# Antibody Fv variants against a Radical SAM protein

Target, Radical SAM protein: MHPALLRQAAELSFNSGGCIKFDLKAWSEELHIALCGVSNKRTLENFTMLADYVKRRLTPPFLVASTLLIPGYIDKEEVSRIAAFISSLSPDIPYALLAFHPRFIMNDLPPTSKRHAQECLAEAKAQGLTNVRLGNINLLGDYY

Starting Fv, with the heavy and light chains each numbered sequentially: VH: QVQLQESGPGLVKPSETLSLTCTVSGFSHPFFLNHWVRQAPGKGLEWLGVIYGSGETYYNTPFTSRLTISVDTSKNQFSLKLSSVTAADTAVYYCARSPSSAIDHWGQGTLVTVSS VL: EIVLTQSPDFQSVTPKEKVTITCRASQSVGYYLHWYQQKPDQSPKLLIKHINELQSGIPSRFSGSGSGTDFTLTINSLEAEDAATYYCQQDYDLPWTFGQGTKLEIK

The predicted pose of the binder on its target:
């Protein structure tokens, strides 16, 4: 049921000219379980399936990936691994690195620093992605 | 290059459990789906089920009560158990693999005969 | 369950002729329609993925087309080694299903 629903939703979105924004929270399975309570294996499988659509339409993009830069958890090593995975499927998939702001969950953590964001951006570009950008940049500061 | 090989008994008695193992060698991709497909003598292909890397399984409707597919990632193996077999379960059994869609690698197949 | 109906069930064909095999789905399968070749006593082999994506190592005389519910496998100039059974397959909705097969023989 679940895999069939994803394929049906992907077809509907693709045929209507839509875009799927896909959150890749962590590469390490242990870290993903710590942050989300579930393994990332199914998430990575689903992303791989959706990436098959990218060659059918490059503009506007069908698939966009994002990662929330949670201080102390998602560093440049995690981003490097996620970016390498995305790049192995297609270097043209847009990848957004989102600044973290502590509100309801993990409210004891600092916001993403400018240095943290800039280091992650450099690592993602180094993996060969052609479209990497920072999101929520208004939340960045010199916290650490 | 990815290679798949079925192993297990070629003869099973009625009412017993058919048990097969597929050994996978030659890594190519980190994420893939593992399938079992069978073909009765002189008949077409019949999809039995799939196991995802997550461990989730999906079985063809006639087999939901009798079929178990499992994986042992430490041994690069996945397996089939089909309980309460009859002569109608006599077939060549293939293990197979797909990345996200379309089965691009097939084992050689193994004939399993259900007979007294 | 999505039923795939192939036509014809069997065809005897002269070498170098064009061969067309059709597959009709009982409902739309999007682009999740694939074609396999199975030679006698061999495992199936993926020929075409997602309607029209020819797989590496498959001769260019093979092609696929169609959309929605009606799909076609074409062999533009049949060769002796193309004698086999051909199956369409969908993985759009569970359970995944195969067509009943089309057997090609050489005259």
């Amino acid at each position: 049921m679940h895999p069939a629903l994803l394929r049906q939703a992907a077809e509907l979105s693709f045929n209507s000219g839509g875009c799927i924004k896909f959150d890749l929270k962590a590469w390490s399975e242990e870290l993903h379980i710590a942050l989300c309570g579930v393994s990332n294996k199914r998430t990575l499988e689903n992303f791989t399936m959706l990436a098959d659509y990218v060659k059918r339409r490059l503009t506007p993009p069908f698939l966009v990936a994002s990662t929330l830069l949670i201080p102390g958890y998602i560093d440049k090593e995690e981003v490097s691994r996620i970016a390498a995975f995305i790049s192995s499927l297609s270097p043209d998939i847009p990848y957004a690195l989102l600044a973290f702001h502590p509100r309801f969950i993990m409210n004891d953590l600092p916001p993403t620093s400018k240095r943290h964001a800039q280091e992650c951006l450099a690592e993602a570009k180094a993996q060969g992605l052609t479209n990497v950008r920072l999101g929520n940049i208004n939340l960045l500061g010199d916290y650490y | 290059q990815v290679q798949l090989q079925e192993s297990g008994p070629g003869l099973v008695k009625p009412s017993e459990t058919l048990s097969l193992t597929c050994t996978v060698s030659g890594f190519s991709h980190p994420f893939f789906l593992n399938h079992w497909v069978r073909q009765a003598p002189g008949k077409g292909l019949e999809w039995l089920g799939v196991i995802y890397g997550s461990g989730e399984t999906y079985y063809n409707t006639p087999f939901t009560s009798r079929l178990t597919i499992s994986v042992d990632t430490s041994k690069n193996q996945f397996s089939l158990k089909l309980s309460s077999v009859t002569a109608a379960d006599t077939a060549v059994y293939y293990c197979a693999r797909s990345p996200s869609s379309a089965i691009d690698h097939w084992g050689q197949g193994t004939l399993v005969t259900v007979s007294s | 369950e999505i039923v795939l109906t192939q036509s014809p069930d069997f065809q005897s064909v002269t070498p170098k002729e064009k061969v067309t095999i059709t597959c009709r789905a009982s409902q739309s399968v999007g682009y999740y329609l694939h074609w396999y070749q199975q030679k006698p006593d061999q495992s199936p082999k993926l020929l075409i993925k997602h309607i029209n994506e020819l797989q590496s190592g498959i001769p260019s005389r093979f092609s696929g087309s169609g959309s929605g519910t009606d799909f076609t496998l074409t062999i533009n100039s049949l060769e002796a080694e193309d004698a086999a059974t051909y199956y369409c397959q969908q993985d759009y909705d569970l359970p995944w299903t195969f067509g009943q097969g089309t057997k090609l023989e050489i005259k």

Every structure and binding effect described here is a prediction, and none has been measured.

## CDR-L1, CDR-L3 and CDR-H2

Q: Round 1 makes the change light Tyr31Arg in CDR-L1. How does it compare with the starting design, which is the incumbent?

A: It is a large predicted loss. Light Tyr31 lies against target Tyr53 and Arg56, whereas the arginine variant cannot be placed on the target with confidence. A flat ring can rest on another ring and along an arginine side chain, so removing it probably costs useful packing. The new positive charge may also repel target Arg56. The incumbent stays.

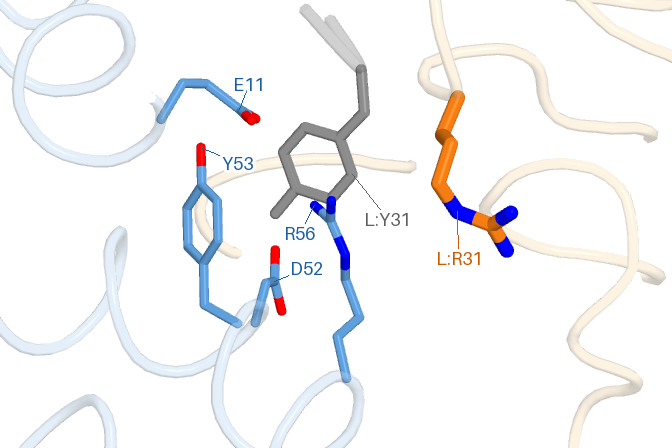
Light Tyr31Arg, with the old side chain in gray, the new one in orange, and target Glu11, Asp52, Tyr53 and Arg56 in blue. Here and below, any dashes link polar atoms that lie close in one sampled model; the discussion ignores those that don't recur across predictions.

Q: What does light Asp91Tyr, in CDR-L3, do in round 2?

A: It is expected to reduce affinity sharply. Light Asp91 engages target Arg7 through a salt bridge, a backbone hydrogen bond and packing. The variant yields no reliable bound structure, so the cause has to be inferred: tyrosine lacks the complementary charge and may be too large for the space beside the arginine. The aspartate is kept.

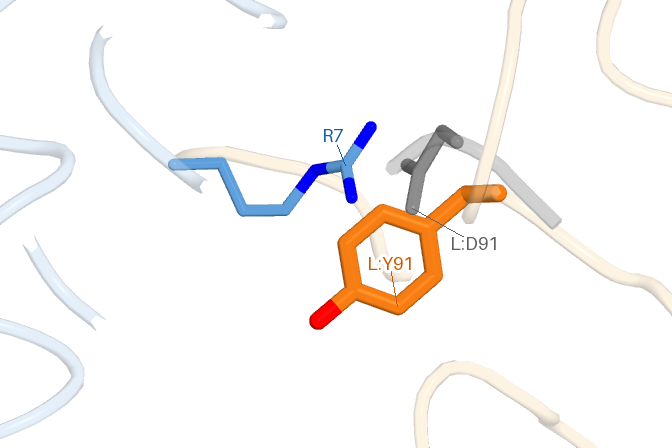
Light Asp91Tyr, shown with target Arg7.

Q: Round 3 tries heavy Tyr58Ala in CDR-H2. What follows?

A: The variant underperforms badly in silico. Heavy Tyr58 rests on target Pro3, a common pairing in which an aromatic face covers the proline ring. With alanine, the binding arrangement becomes uncertain. A methyl group is probably too short to supply that cover, and the starting design remains the incumbent.

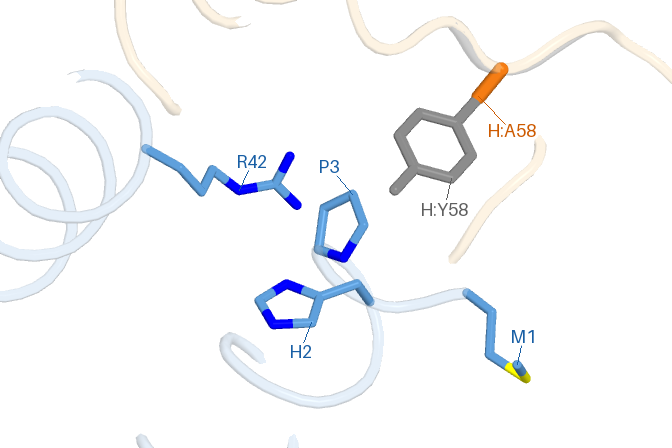
Heavy Tyr58Ala, laid onto the earlier design's pose, with target Met1, His2, Pro3 and Arg42.

Q: How does light Gly30Tyr, in CDR-L1, fare in round 4?

A: The modelled interface deteriorates greatly. Light Gly30 only grazes target Glu11, yet the tyrosine variant has no dependable placement on the target. That faint contact does not explain the result. The ring may not fit here, or it may disturb the shape of the loop. The change is dropped.

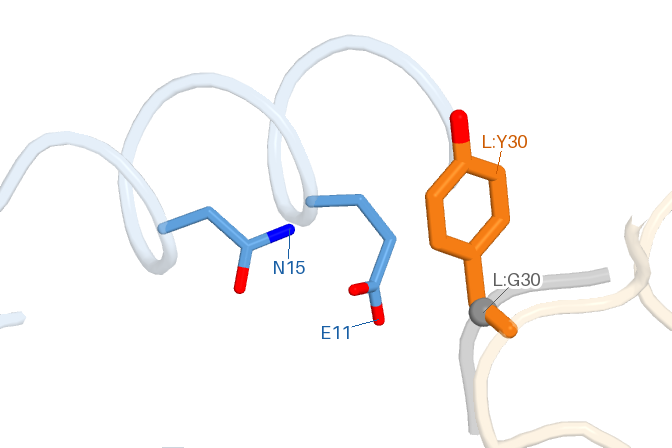
Light Gly30Tyr, shown with target Glu11 and Asn15.

Q: Round 5 tests light Tyr31Phe in CDR-L1. What is the outcome?

A: It is a predicted gain. The phenylalanine keeps the packing against target Tyr53 and Arg56 and extends it to target Asp52, while neighbouring light Tyr32 loses its contact with target Glu11. Read alongside the arginine variant, this suggests that the ring is the useful part of the side chain and that it settles better without a hydroxyl. Light Tyr31Phe joins the incumbent.

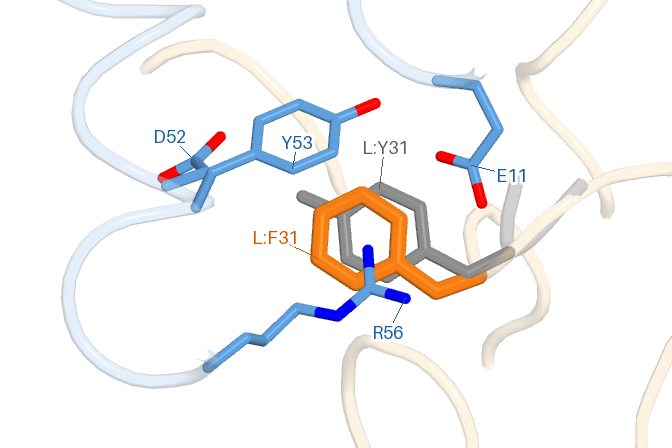
Light Tyr31Phe, shown with target Glu11, Asp52, Tyr53 and Arg56.

Q: On this new incumbent, round 6 makes heavy Tyr58Ile in CDR-H2. How does it do?

A: It underperforms in silico. Isoleucine still touches target Pro3, as the tyrosine does, and light Leu94 picks up a contact with target Ala4, so the contacts alone do not account for the decline. Since alanine also loses here, a reasonable inference is that a broad ring covers the proline better than an aliphatic side chain. Heavy Tyr58 stays.

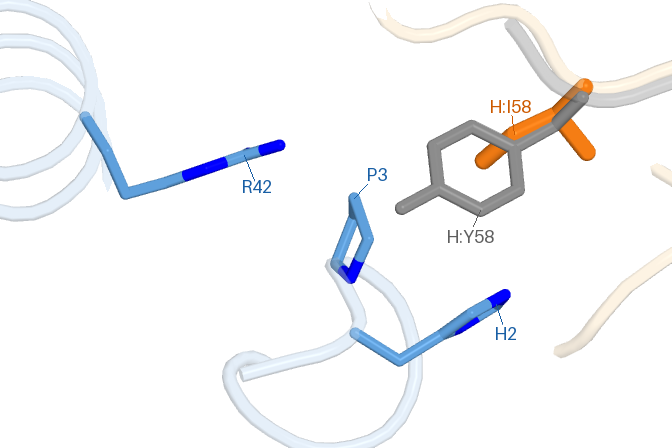
Heavy Tyr58Ile, shown with target His2, Pro3 and Arg42.

## Around target Arg7 and Asp52

Q: What happens in round 7, with heavy Ser100Phe in CDR-H3?

A: A large predicted loss follows. Heavy Ser100 sits against target Thr48 and Met49, hydrogen bonds to target Asp52 and makes a backbone hydrogen bond to target Arg7. No trustworthy complex emerges with phenylalanine. The serine appears to occupy a tight, partly polar space, where a benzyl group would crowd its neighbours and offer no hydroxyl to the aspartate. The incumbent stands.

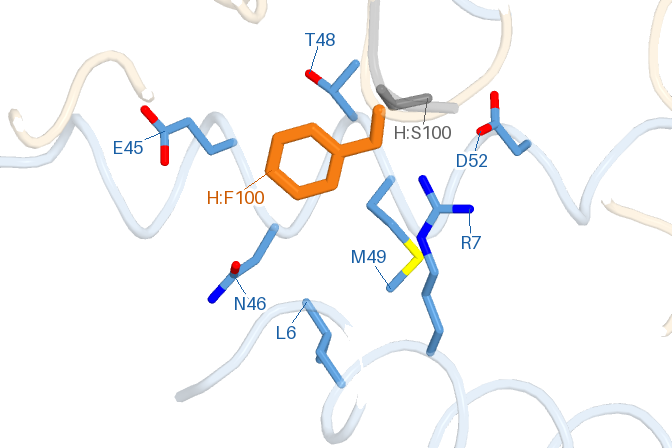
Heavy Ser100Phe among target residues including Arg7, Thr48, Met49 and Asp52.

Q: Round 8 introduces light His50Arg in CDR-L2. Which way does the prediction go?

A: The modelled interface deteriorates severely. Light His50 packs against target Asp52. Arginine keeps that contact and adds a salt bridge to it, along with a backbone hydrogen bond to target Arg56, but it also brings its positive charge close to that of Arg56. Elsewhere, light Lys49 loses its salt bridge to target Asp52, and light Glu53 loses its bridge to target Lys55.

The new ion pair seems to cost more in repulsion and displaced partners than it returns, so the histidine is retained.

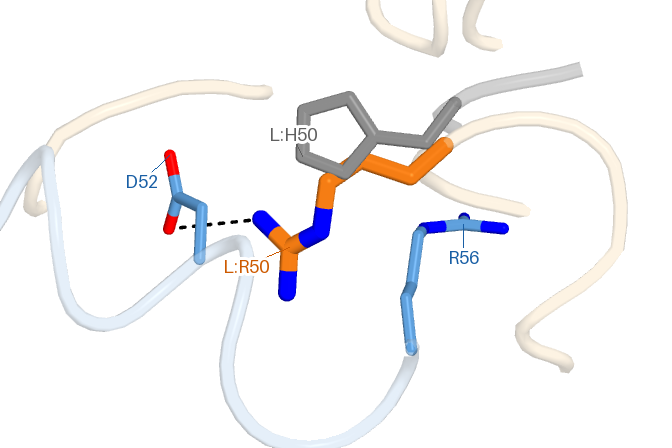
Light His50Arg, shown with target Asp52 and Arg56.

Q: In round 9 the change is light Asp91Asn, in CDR-L3. What is its effect?

A: It is expected to reduce affinity greatly. The aspartate's salt bridge, backbone hydrogen bond and packing with target Arg7 give way to a complex that cannot be modelled reliably. Asparagine is nearly the same size as aspartate but is neutral, so bulk cannot explain this loss. Together with the tyrosine variant, it points to the carboxylate as the likely requirement. Light Asp91 remains.

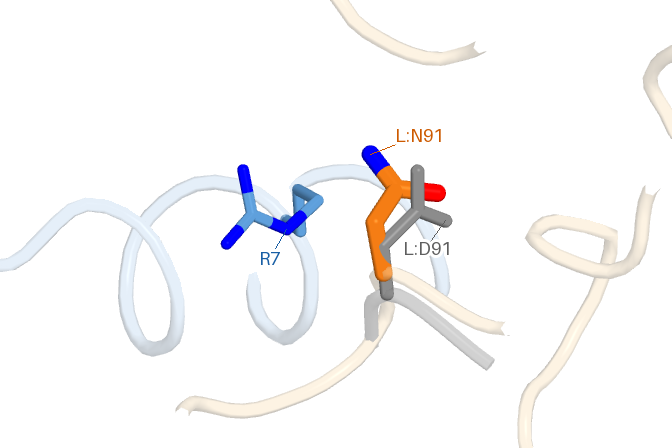
Light Asp91Asn, shown with target Arg7.

Q: How does heavy Ser101Glu, in CDR-H3, compare with the incumbent in round 10?

A: It underperforms by a wide margin in silico. Heavy Ser101 makes only glancing contact with target Arg7 and Asp52, and the glutamate variant finds no convincing binding arrangement. Although glutamate could in principle pair with the arginine, it may instead be repelled by the aspartate or be too long for the gap. The change is not carried forward.

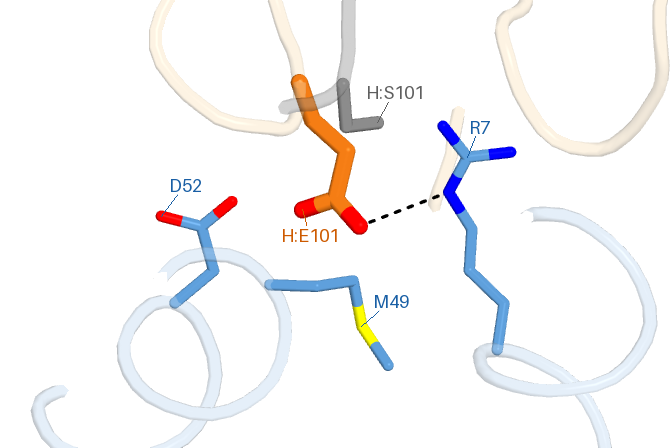
Heavy Ser101Glu, shown with target Arg7, Met49 and Asp52.

## The heavy chain near target Glu45

Q: Round 11 makes heavy Tyr52Thr in CDR-H2. What results?

A: The result is a large predicted loss. Heavy Tyr52 spans target Pro3 and Glu45, which lie on separate helices. Threonine no longer reaches the proline and only brushes the glutamate. The length and flat surface of the tyrosine probably fill a space that a short, branched side chain leaves open. The incumbent is unchanged.

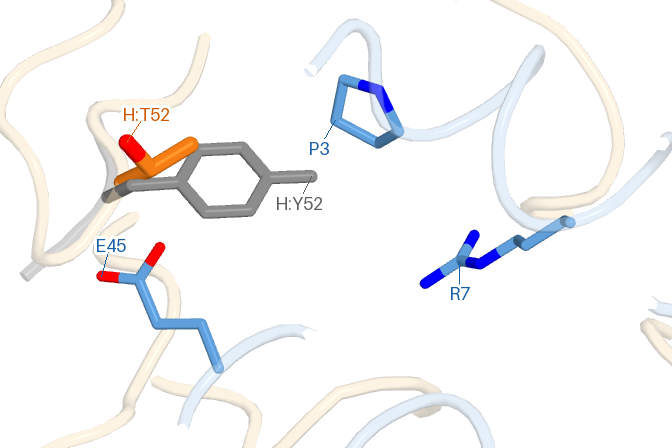
Heavy Tyr52Thr, shown with target Pro3, Arg7 and Glu45.

Q: What does round 12 show for heavy Phe31Ile, in CDR-H1?

A: This change is expected to enhance affinity. Heavy Phe31 contacts target Trp27, Leu44 and Phe85. Isoleucine gives up the tryptophan, keeps Leu44 and Phe85, and adds target Glu45 and Thr48. The gain comes even though light Lys49 loses its salt bridge to target Asp52.

A compact, branched hydrophobic group may fit the surface of this target helix more closely than a ring does. The incumbent now carries heavy Phe31Ile + light Tyr31Phe.

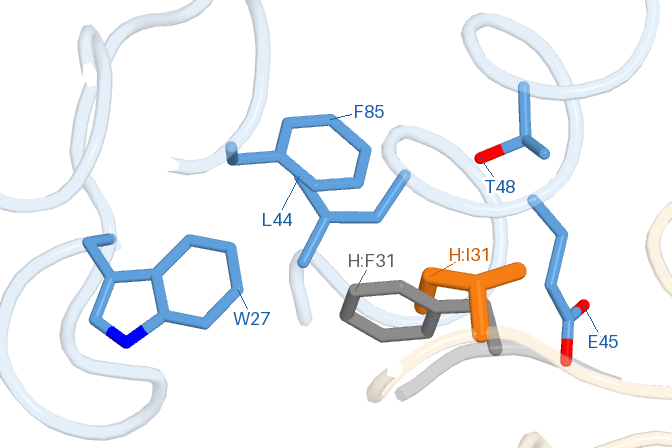
Heavy Phe31Ile, shown with target Trp27, Leu44, Glu45, Thr48 and Phe85.

## CDR-L1 near target Glu11 and Tyr53

Q: Round 13 tries light Gly30Ser. How does it fare?

A: Predicted binding is about the same. Where glycine scarcely reaches target Glu11, serine hydrogen bonds to it. Heavy Ser54 also gains a hydrogen bond to target Glu45, but light Asp91 loses its salt bridge to target Arg7, and these shifts may cancel. Given the tyrosine result, the position seems to tolerate a small side chain but not a bulky one. The incumbent keeps its glycine.

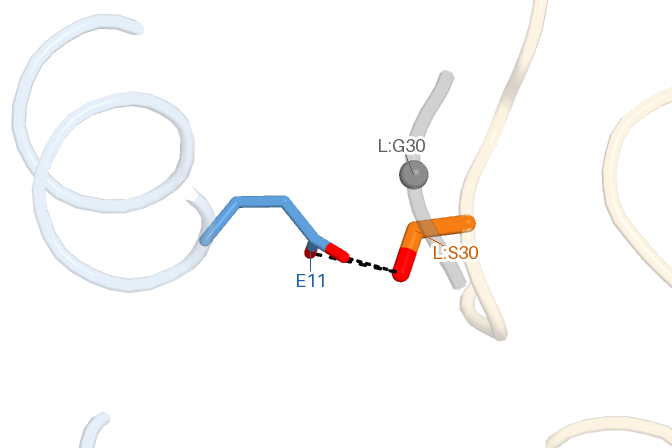
Light Gly30Ser, shown with target Glu11.

Q: What is the effect of light Tyr32Leu in round 14?

A: The variant outperforms the incumbent in silico. Light Tyr32 packs against target Arg7 and Tyr53 and hydrogen bonds to the latter, while leucine keeps only the packing with Arg7. Heavy Ser54 gains a hydrogen bond to target Glu45. However, light Asp91 loses its salt bridge and backbone hydrogen bond to target Arg7, and light Tyr92 loses contact with target Gln8.

These contacts do not explain the gain, though the smaller leucine may sit beside the arginine with less strain. The result also cautions that the value of light Asp91 may not depend on one exact salt-bridge geometry. Light Tyr32Leu is added to the incumbent.

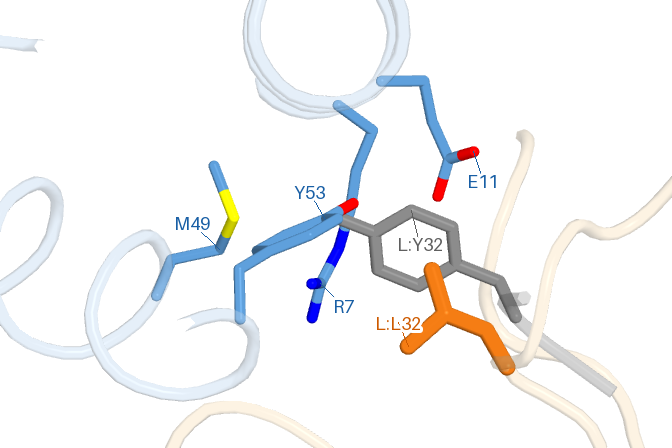
Light Tyr32Leu, shown with target Arg7, Glu11, Met49 and Tyr53.

Q: Round 15 makes the change light Phe31Glu. What is predicted?

A: The modelled interface deteriorates sharply. Light Phe31 lies against target Asp52, Tyr53 and Arg56. Glutamate retains packing only with Arg56, forms a salt bridge to it, and makes a backbone hydrogen bond to target Glu11. Light Lys49 regains its bridge to target Asp52, and light Asp91 regains its bridge and backbone hydrogen bond to target Arg7. Meanwhile, heavy Pro30 parts from target Trp27, light Tyr92 parts from target Arg7, and heavy Ser54 loses a hydrogen bond to target Glu45.

The added ion pairs apparently cannot replace the lost packing. With arginine and glutamate both faring poorly, this site seems to prefer an uncharged ring, and the phenylalanine stays.

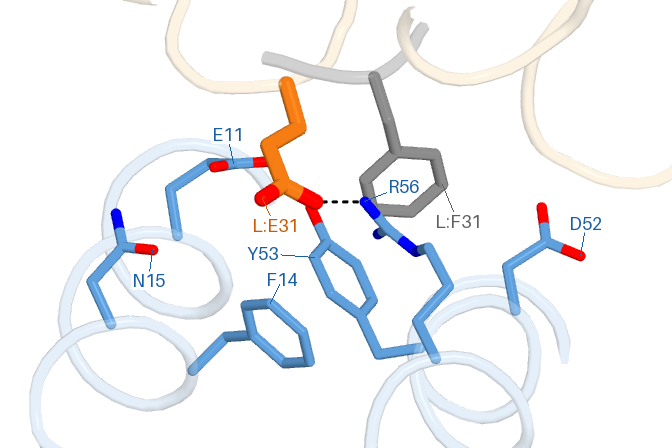
Light Phe31Glu among target residues including Glu11, Asp52, Tyr53 and Arg56.

## The tip of CDR-H2

Q: How does heavy Ser54Phe do in round 16?

A: It is a predicted loss. Heavy Ser54 hydrogen bonds to target Glu45 through both backbone and side chain. Phenylalanine gives up these bonds and leans on target Lys41 instead. Packing against a flexible lysine is probably a poor exchange for hydrogen bonding to a carboxylate. The incumbent is kept.

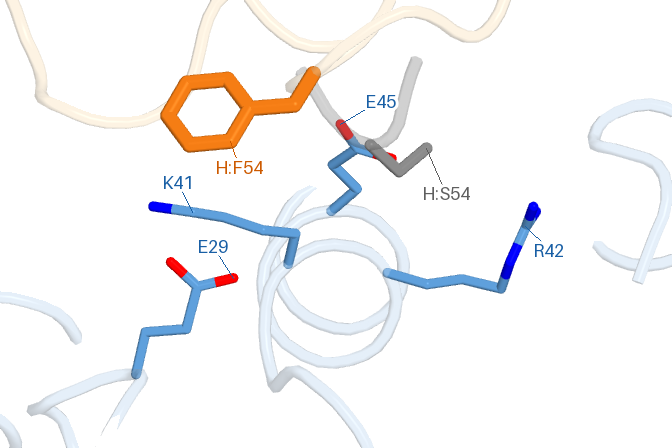
Heavy Ser54Phe, shown with target Glu29, Lys41, Arg42 and Glu45.

## The whole interface

The best design is heavy Phe31Ile + light Tyr31Phe + light Tyr32Leu. It far outperforms the starting design in silico, and its interface is predicted with confidence.

Its sequence: VH: QVQLQESGPGLVKPSETLSLTCTVSGFSHPIFLNHWVRQAPGKGLEWLGVIYGSGETYYNTPFTSRLTISVDTSKNQFSLKLSSVTAADTAVYYCARSPSSAIDHWGQGTLVTVSS VL: EIVLTQSPDFQSVTPKEKVTITCRASQSVGFLLHWYQQKPDQSPKLLIKHINELQSGIPSRFSGSGSGTDFTLTINSLEAEDAATYYCQQDYDLPWTFGQGTKLEIK

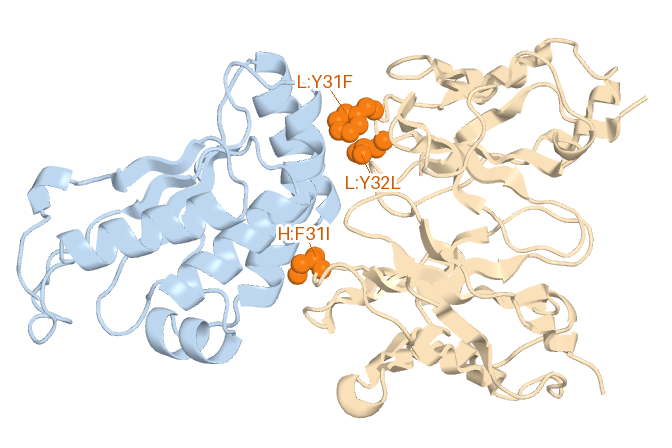
The whole final complex, with the target in pale blue, the binder in pale orange and the side chains that differ from the start as orange spheres.

Against this mostly helical site, the predictions favor well-fitted packing combined with specific polar partners. On the heavy chain, they favor a branched hydrophobic residue at position 31, against target Leu44, Thr48 and Phe85, and tyrosine rings at 52 and 58, around target Pro3. Small hydrogen-bonding side chains suit heavy 54, facing target Glu45, and heavy 100, facing target Asp52.

On the light chain, they favor phenylalanine at position 31, against target Tyr53 and Arg56, with leucine at 32 and aspartate at 91 near target Arg7. Light 30 does best as glycine or serine, and light 50 does better as histidine than as arginine.

The predictions argue against bulky rings at light 30, heavy 54 and heavy 100, against trimming heavy Tyr52 or Tyr58, and against neutralizing light Asp91. They also disfavor new charges at light 31, light 50 and heavy 101. Opposite charges lie close together on this part of the target, and a variant can gain a modelled salt bridge there while losing predicted affinity overall.